The target is methionine–tRNA ligase, possibly a single domain of it: MADEISFDEFLKVDVRMGTVMRAEPYPEARRPAIKMWIDFGPELGEKKTSAQVTAHYAPETLVGKQVLAVVNFPPRQIGKFMSEVLVLGLPDKNGEVVLIGPDGAVDADLPLGGRLH

The starting antibody Fv, numbered sequentially along each chain: VH: QVQLVQSGAEVKKPGASVKVSCKASGYFFTGYEIHWVRQAPGQGLEWMGWIKPVSGRTNYAQKFQGRVTMTRDTSISTAYMELSRLRSDDTAVYYCARDESYFNQPSDVPLLYWGQGTLVTVSS VL: DIQMTQSPSSLSASVGDRVTITCRASQSVLKYVNWYQQKPGKAPKLLIYAADNLLSGVPSRFSGSGSGTDFTLTISSLQPEDFATYYCQQIRGNTFTFGQGTKVEIK

Co-folded model of the target and the binder:
């Protein structure tokens, strides 16, 4: 277990909900990856990222998906592609990514760019 | 500070097995792959394979398939490499190293942090 | 497996010389070639990743170039501390391959 942190330390990590608007294969990546362009609403706008999510996802199944991402890392160059956010996921039993998003059992109108509480 | 500390030197006879440990500290162990690389005396570097500590899944270089077993104990942040049916040409320094890709976050930076190496000598 | 053919196997040069080491992959690895320096009794030290990105703290006299199958490490002005063996490595995909190494001797 990691060391204890304060609530103020937790709040330094800016996690937002966005909708994947476009996704493309990234065959030039070192390992299989998918490029995503994610809409975080009018304040933050569209951000892009590359993630190793090919085990469970394809570009066409990602479009329209609501995801959570950390938005306050410095941009990261991955090959020729600049990742601006980090999409959040959990490892399955094989260590492959399952993306995190809103609870699908609740039919609620969630604002784009909503911050994690 | 990321550290990889390996077990001490071993002397083995042909036909035996050896198990080298690599204890990680200073980072979230299950988030990064551990690779194993060996170097015979006076020879070049030879990649042996990797393990994903989160799941225990492995990928071995073809040359070592069937003789190498990579495992880990996540409770003590330790990776292991076991090589069986040892031959004299398995005499080498064995290194562990961390791939800088974190779980779902790609990285173009490869093996940045290395263990100190473990000499395994196989002689009759 | 992708083979990496490194040349020369050894070279001797004087302090201040420009040194060039080459590496050829048996198939395209895009830009996913790294360069390591290794001194006797030590683990390899990463110098350059993704063909041409100099790791922080590595002297600027080191540079890399190439893509696809042909890659080059250059030391623009050789220094006495650059006596070492240098390795290229491909990391495209799930398997890694090292070149055979180049021993650089200073005279």
């Amino acid at each position: 277990m990691a060391d204890e942190i304060s609530f103020d330390e937790f709040l330094k990590v800016d996690v937002r909900m966005g909708t994947v608007m476009r996704a493309e294969p990234y065959p030039e990546a070192r390992r299989p990856a998918i490029k995503m362009w994610i809409d975080f609403g009018p304040e933050l706008g569209e951000k892009k990222t590359s993630a190793q999510v090919t085990a469970h996802y394809a570009p066409e199944t990602l479009v329209g998906k609501q995801v959570l991402a950390v938005v306050n890392f410095p941009p990261r160059q991955i090959g020729k592609f600049m990742s601006e956010v980090l999409v959040l996921g959990l490892p399955d039993k094989n260590g492959e990514v399952v993306l995190i998003g809103p609870d699908g059992a609740v039919d609620a109108d969630l604002p784009l760019g909503g911050r994690l509480h | 500070q990321v550290q990889l500390v390996q077990s001490g030197a071993e002397v083995k006879k042909p036909g035996a097995s050896v198990k080298v440990s690599c204890k990680a500290s200073g980072y979230f162990f299950t988030g990064y792959e551990i690779h194993w690389v060996r170097q015979a005396p006076g020879q070049g570097l030879e990649w042996m394979g990797w393990i994903k500590p989160v799941s225990g899944r492995t990928n071995y270089a073809q040359k070592f398939q069937g003789r190498v077993t990579m495992t880990r104990d996540t409770s003590i942040s330790t990776a292991y490499m076991e090589l069986s049916r040892l031959r004299s040409d398995d005499t080498a320094v064995y290194y562990c190293a961390r791939d800088e890709s974190y779980f779902n976050q790609p990285s173009d930076v490869p093996l940045l942090y290395w263990g100190q190496g473990t000499l395994v000598t196989v002689s009759s | 497996d992708i083979q990496m053919t490194q040349s020369p196997s050894s070279l001797s040069a004087s302090v201040g010389d420009r040194v060039t080491i080459t590496c050829r992959a048996s198939q395209s690895v895009l830009k996913y070639v790294n360069w390591y320096q290794q001194k006797p009794g030590k683990a390899p030290k990463l110098l350059i990743y993704a063909a041409d990105n100099l790791l922080s703290g590595v002297p600027s006299r080191f540079s890399g170039s190439g893509s696809g199958t042909d890659f080059t490490l250059t030391i623009s002005s050789l220094q006495p501390e650059d006596f070492a063996t240098y390795y290229c490595q491909q990391i495209r995909g799930n398997t890694f391959t090292f070149g055979q190494g180049t021993k650089v001797e200073i005279k």

All structures and binding outcomes below are predictions, with no experimental affinity measurements behind them.

Following heavy-chain K52R with light-chain Y32F and N94G, the target was predicted to be bound worse than by the starting sequence, which remained the working design. Light-chain Tyr32, in CDR-L1, had hydrogen-bonded to the backbone of target Glu28 and Arg30 and packed along that loop. Phenylalanine, lacking the hydroxyl, kept only the packing on Arg30. Heavy-chain Arg52 also brought positive charge near target Arg31, while light-chain Gly94 gave up only a marginal contact.

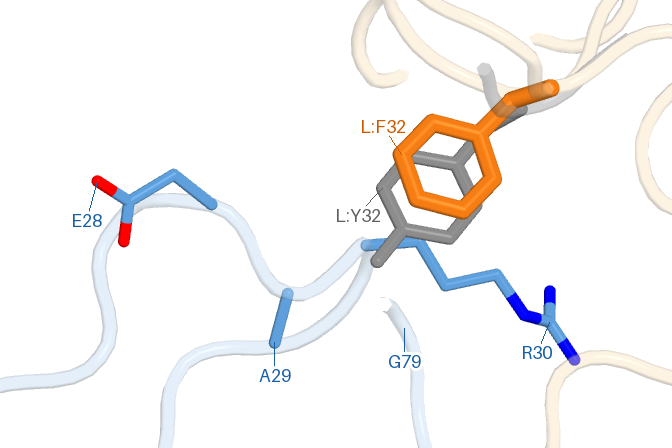
Light-chain Y32F beside target Glu28, Ala29 and Arg30, with the old side chain gray, the new one orange and target residues blue. Here and below, any dashes link polar atoms that lie close in one sampled model; the discussion ignores those that don't recur across predictions.

When heavy-chain N104I and light-chain R92Y were introduced, the predicted verdict for binding was essentially no change, and neither was kept. In CDR-H3, isoleucine lost the asparagine's hydrogen bond to the backbone of target Val87 but packed against Val87, Leu88 and Val97. Light-chain Tyr92, in CDR-L3, lost the arginine's bond to the backbone of target Pro27. Gains and losses may have cancelled.

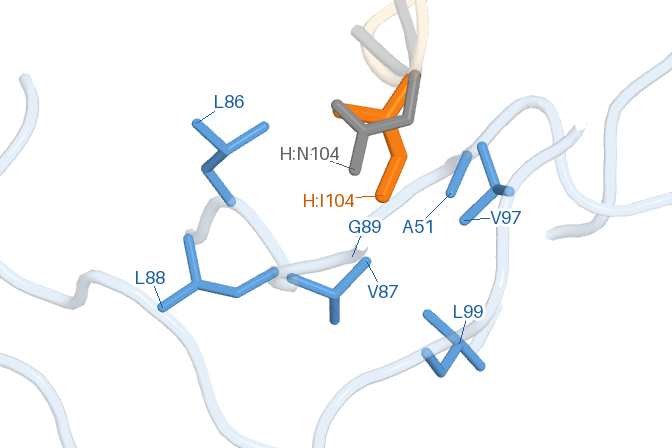
Heavy-chain N104I among target Val87, Leu88 and Val97.

Heavy-chain P110L with light-chain L30S appeared detrimental to predicted binding. Light-chain Leu30 had rested against target Glu28, a contact the shorter serine could not sustain, and light-chain Gly93 lost its backbone hydrogen bonds to target Arg30 and Arg31. Heavy-chain position 110 only grazed Arg30 with either side chain.

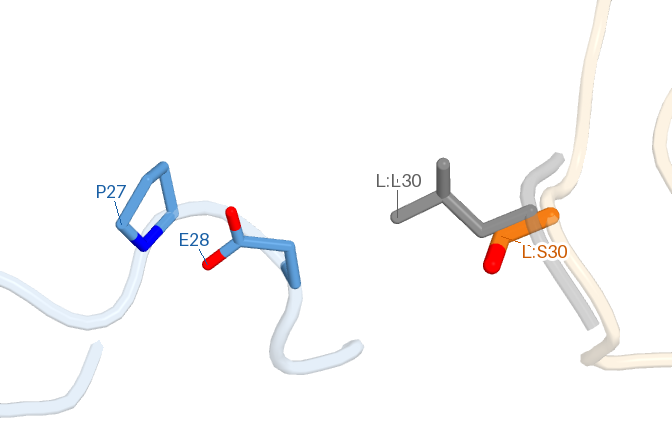
Light-chain L30S near target Pro27 and Glu28.

Following heavy-chain D99V and light-chain L30D, the target was expected to be bound far worse than by the working design. Heavy-chain Asp99, at the base of CDR-H3, had formed salt bridges with target Arg30 and Arg31, and valine made no lasting contact. Light-chain Asp30 replaced packing on target Glu28 with a nearby like charge. Both substitutions plausibly spoiled the charge match.

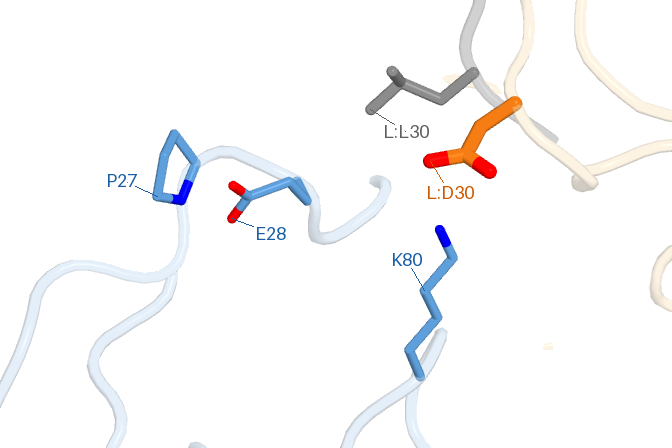
Light-chain L30D with target Pro27, Glu28 and Lys80.

With heavy-chain D99N and F103G, the computed verdict was impairment. Asparagine has nearly the shape of aspartate yet lost the contacts with both target arginines, suggesting that the charge mattered. Glycine removed the CDR-H3 ring that had covered target Leu90, Pro91 and Val97, so the two costs could not be separated.

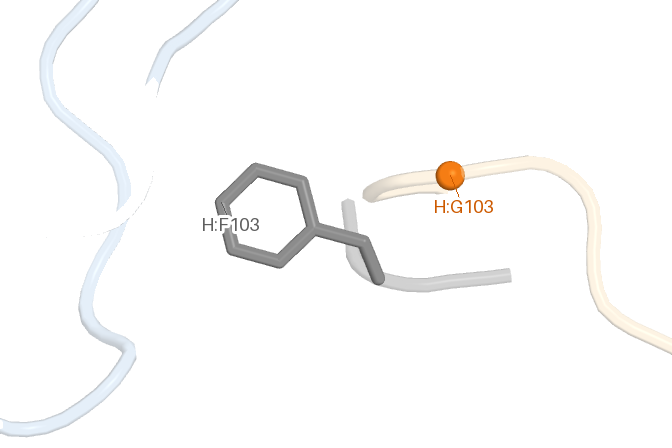
Heavy-chain F103G, with the old binder laid onto the new pose and no target residue close enough to draw.

Heavy-chain V109P with light-chain Y32H appeared harmful to modelled binding. Histidine preserved the hydrogen bond to the backbone of target Glu28 and the packing on Ala29 and Arg30, but lost the bond to Arg30 and the packing on Glu28. The smaller ring seemed an incomplete substitute for tyrosine. Heavy-chain Pro109 lost only a glancing contact with target Arg30.

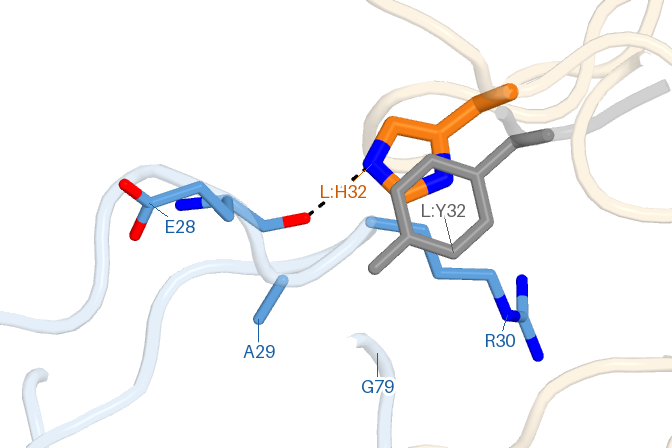
Light-chain Y32H against target Glu28, Ala29 and Arg30.

After heavy-chain S107P and light-chain G93T, the target was predicted to be held less well than by the working design. Heavy-chain Ser107 had hydrogen-bonded to target Arg76, whereas proline packed on Arg30. Light-chain Gly93 had made backbone hydrogen bonds with target Arg30 and Arg31, and threonine kept neither, perhaps because a branched side chain hindered CDR-L3's close approach.

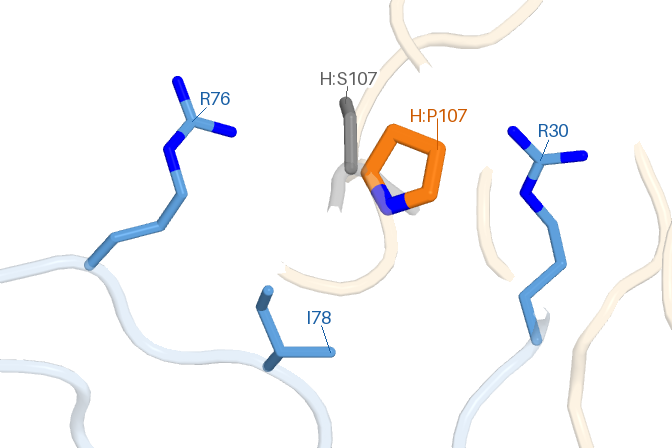
Heavy-chain S107P with target Arg30, Arg76 and Ile78.

When heavy-chain F103E and light-chain Y32E were introduced, the predicted verdict was severe impairment. The variant had no reliable pose, so its contacts could not be read. Both aromatic rings had been replaced by carboxylates, one at the hydrophobic patch of target Leu90, Pro91 and Val97, the other beside acidic target Glu28. Lost packing and misplaced charge were likely causes.

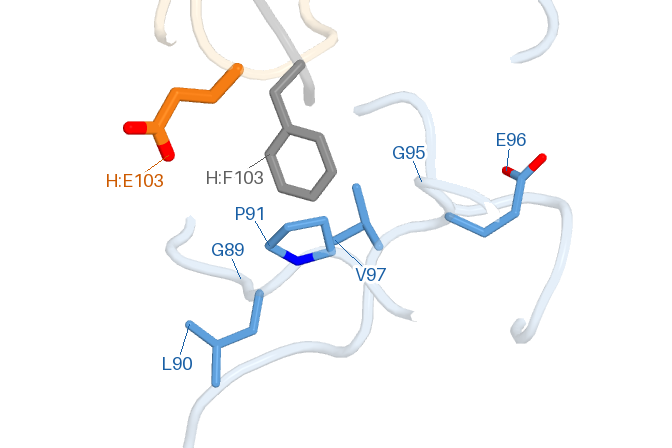
Heavy-chain F103E with target Leu90, Pro91, Glu96 and Val97.

Heavy-chain S55A, Y102H and N104M together appeared beneficial to predicted binding, and this variant became the working design. Methionine gave up the asparagine's hydrogen bonds to target Gln52 and Val87 but lay across Leu88, Gly89 and Val97, a nonpolar surface suited to a flexible, greasy side chain. Heavy-chain Ala55, in CDR-H2, packed on target Asn94 as serine had, and heavy-chain His102 merely brushed target Gln52. No substitution was isolated, and the gain came despite heavy-chain Asp99 losing its bridge to target Arg31.

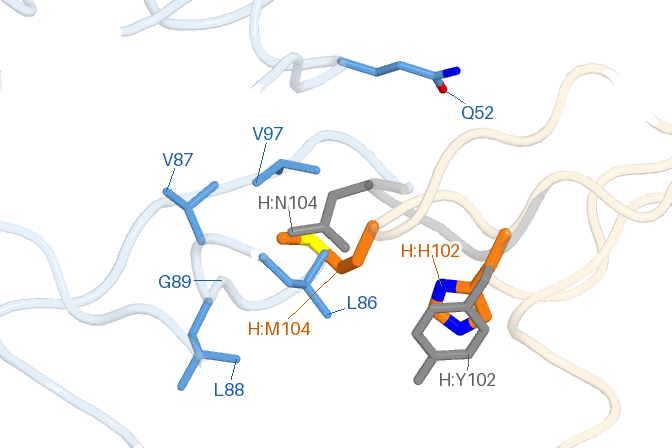
Heavy-chain N104M and Y102H with target Gln52, Leu88, Gly89 and Val97.

Following heavy-chain D99Y and light-chain R92L, the target was expected to be bound worse than by the new working design. Tyrosine hydrogen-bonded to and packed on target Arg30, but the salt bridge was gone. Leucine also packed on Arg30, while surrendering light-chain Arg92's bonds to the backbone of target Pro27 and Ala29. The added packing apparently did not repay these polar losses.

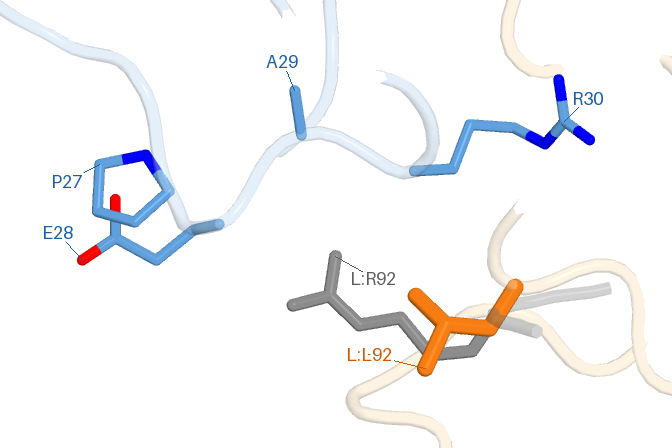
Light-chain R92L beside the target loop from Pro27 to Arg30.

With heavy-chain P106I and P110G, the computed verdict was improvement, and both were carried forward. Isoleucine retained the proline's packing on target Gln52 and Ile78, reached Arg31, and made a backbone hydrogen bond to Arg76. Heavy-chain Gly110 only skimmed target Arg30, but may have let CDR-H3 settle differently. Heavy-chain Asp99 regained its bridge to target Arg31, and heavy-chain Ser101 bonded to target Arg30.

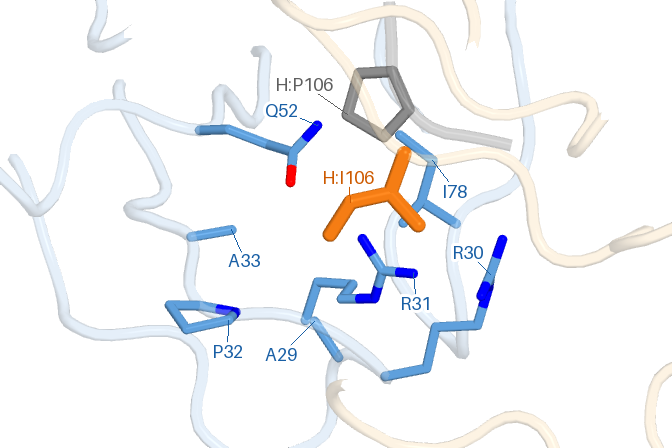
Heavy-chain P106I among target Arg31, Gln52 and Ile78.

Heavy-chain S101D with G110Q appeared strongly detrimental to predicted binding. Aspartate turned the serine's hydrogen bond to target Arg30 into salt bridges with Arg30 and Arg31, and glutamine packed on Arg30. Although light-chain Phe96 lost its packing on target Arg31, the contacts did not explain so large a decline. Burying another carboxylate near heavy-chain Asp99, or losing the glycine's flexibility, may have been costly.

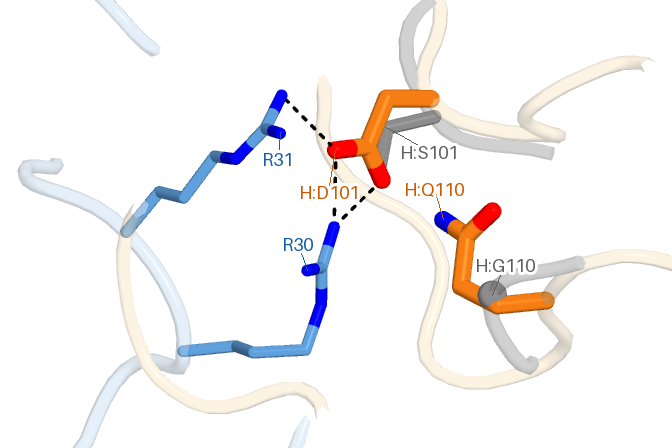
Heavy-chain S101D and G110Q with target Arg30 and Arg31.

Following heavy-chain F103W and Q105E, the target was predicted to be bound better than by the working design, and both substitutions were adopted. Tryptophan still covered target Leu90, Pro91 and Val97, extended to Gly89, and hydrogen-bonded to the backbone of Gly95, as its ring NH allows. Glutamate lost the glutamine's bonds to target Thr49 and Ser50 but formed a salt bridge with Arg76, keeping the contacts with Ile78, Ser83 and Leu86. Either substitution, or both, could have supplied the gain.

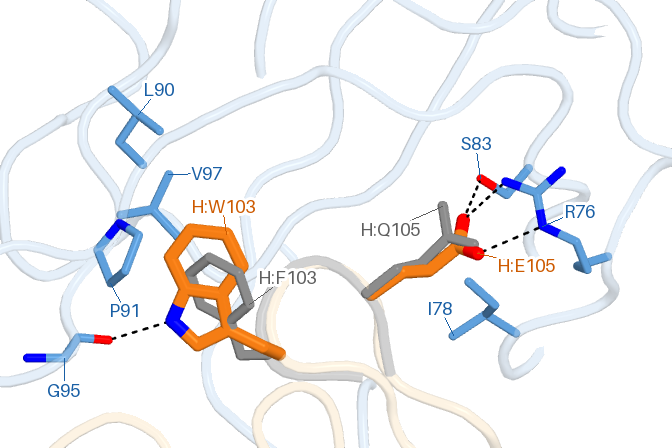
Heavy-chain Q105E and F103W with target Arg76, Ser83, Leu90, Pro91, Gly95 and Val97.

When heavy-chain S107R and D108L were introduced, the modelled verdict was marked impairment. The pose shifted. Arginine lost the serine's backbone hydrogen bond to target Arg30 and added positive charge near an already basic surface. Leucine packed on target Arg30 and Ile78 but could not reproduce the aspartate's bond to the backbone of Gly79. Heavy-chain Asp99 again lost its bridge to target Arg31.

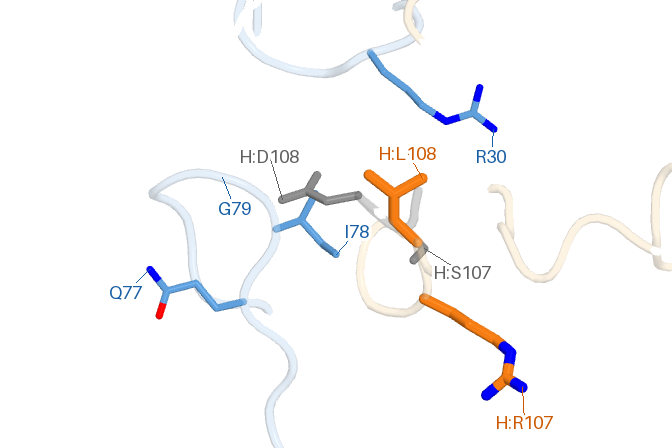
Heavy-chain D108L and S107R with target Arg30, Ile78 and Gly79.

Heavy-chain D108Y with light-chain Y32Q and R92M appeared highly unfavorable for predicted binding. Heavy-chain Tyr108 abandoned target Ile78 and Gly79 and scarcely reached Tyr26. Light-chain Gln32 and Met92 lost the hydrogen bonds to the backbone of target Glu28 and Pro27, respectively, and kept only faint contact with that loop. Several anchors were thus removed together, with little in return.

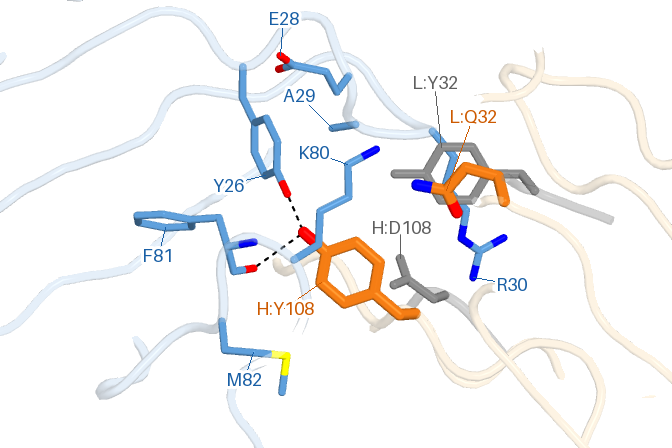
Heavy-chain D108Y and light-chain Y32Q with target Tyr26, Glu28, Ala29 and Arg30.

The best design overall carried heavy-chain S55A, Y102H, F103W, N104M, Q105E, P106I and P110G, with the light chain unchanged. It had a confidently modelled interface and was predicted to bind far better than the starting design.

Its sequence was: VH: QVQLVQSGAEVKKPGASVKVSCKASGYFFTGYEIHWVRQAPGQGLEWMGWIKPVAGRTNYAQKFQGRVTMTRDTSISTAYMELSRLRSDDTAVYYCARDESHWMEISDVGLLYWGQGTLVTVSS VL: DIQMTQSPSSLSASVGDRVTITCRASQSVLKYVNWYQQKPGKAPKLLIYAADNLLSGVPSRFSGSGSGTDFTLTISSLQPEDFATYYCQQIRGNTFTFGQGTKVEIK

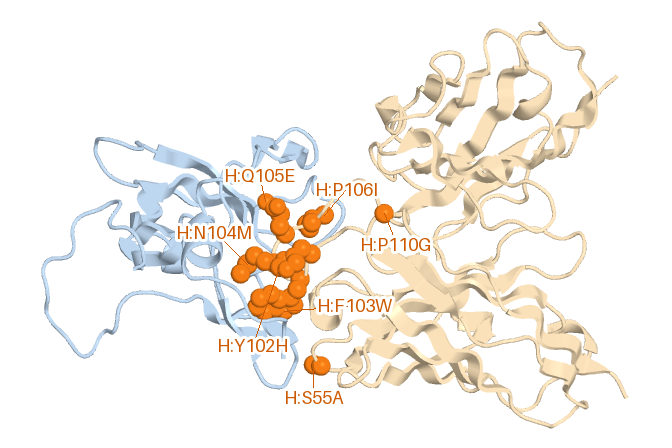
The final complex, with the target pale blue, the binder pale orange and side chains that differ from the start as orange spheres.

Although substitutions were only tested in combination, the predictions favored a CDR-H3 that matched both the hydrophobic and the basic parts of this target. On the heavy chain, that meant a large aromatic at 103 over target Leu90, Pro91 and Val97, methionine at 104 along target Leu86 to Leu88, and isoleucine at 106 between target Arg31, Gln52 and Ile78. Acidic side chains suited heavy-chain 99, facing target Arg30 and Arg31, and 105, facing target Arg76. Heavy-chain Ser107 and Asp108 were best retained. Heavy-chain Glu33 and Arg57, never varied, bridged to target Arg31 and Glu96.

On the light chain, the predictions favored keeping Leu30, Tyr32, Arg92 and Gly93, which held the target loop from Pro27 to Arg31 through packing and hydrogen bonds to its backbone. They argued against removing the aromatic rings or heavy-chain Asp99, placing acids beside target Glu28 or on the hydrophobic patch, and adding positive charge near the target's arginines. Even extra salt bridges to those arginines did not guarantee better predicted binding.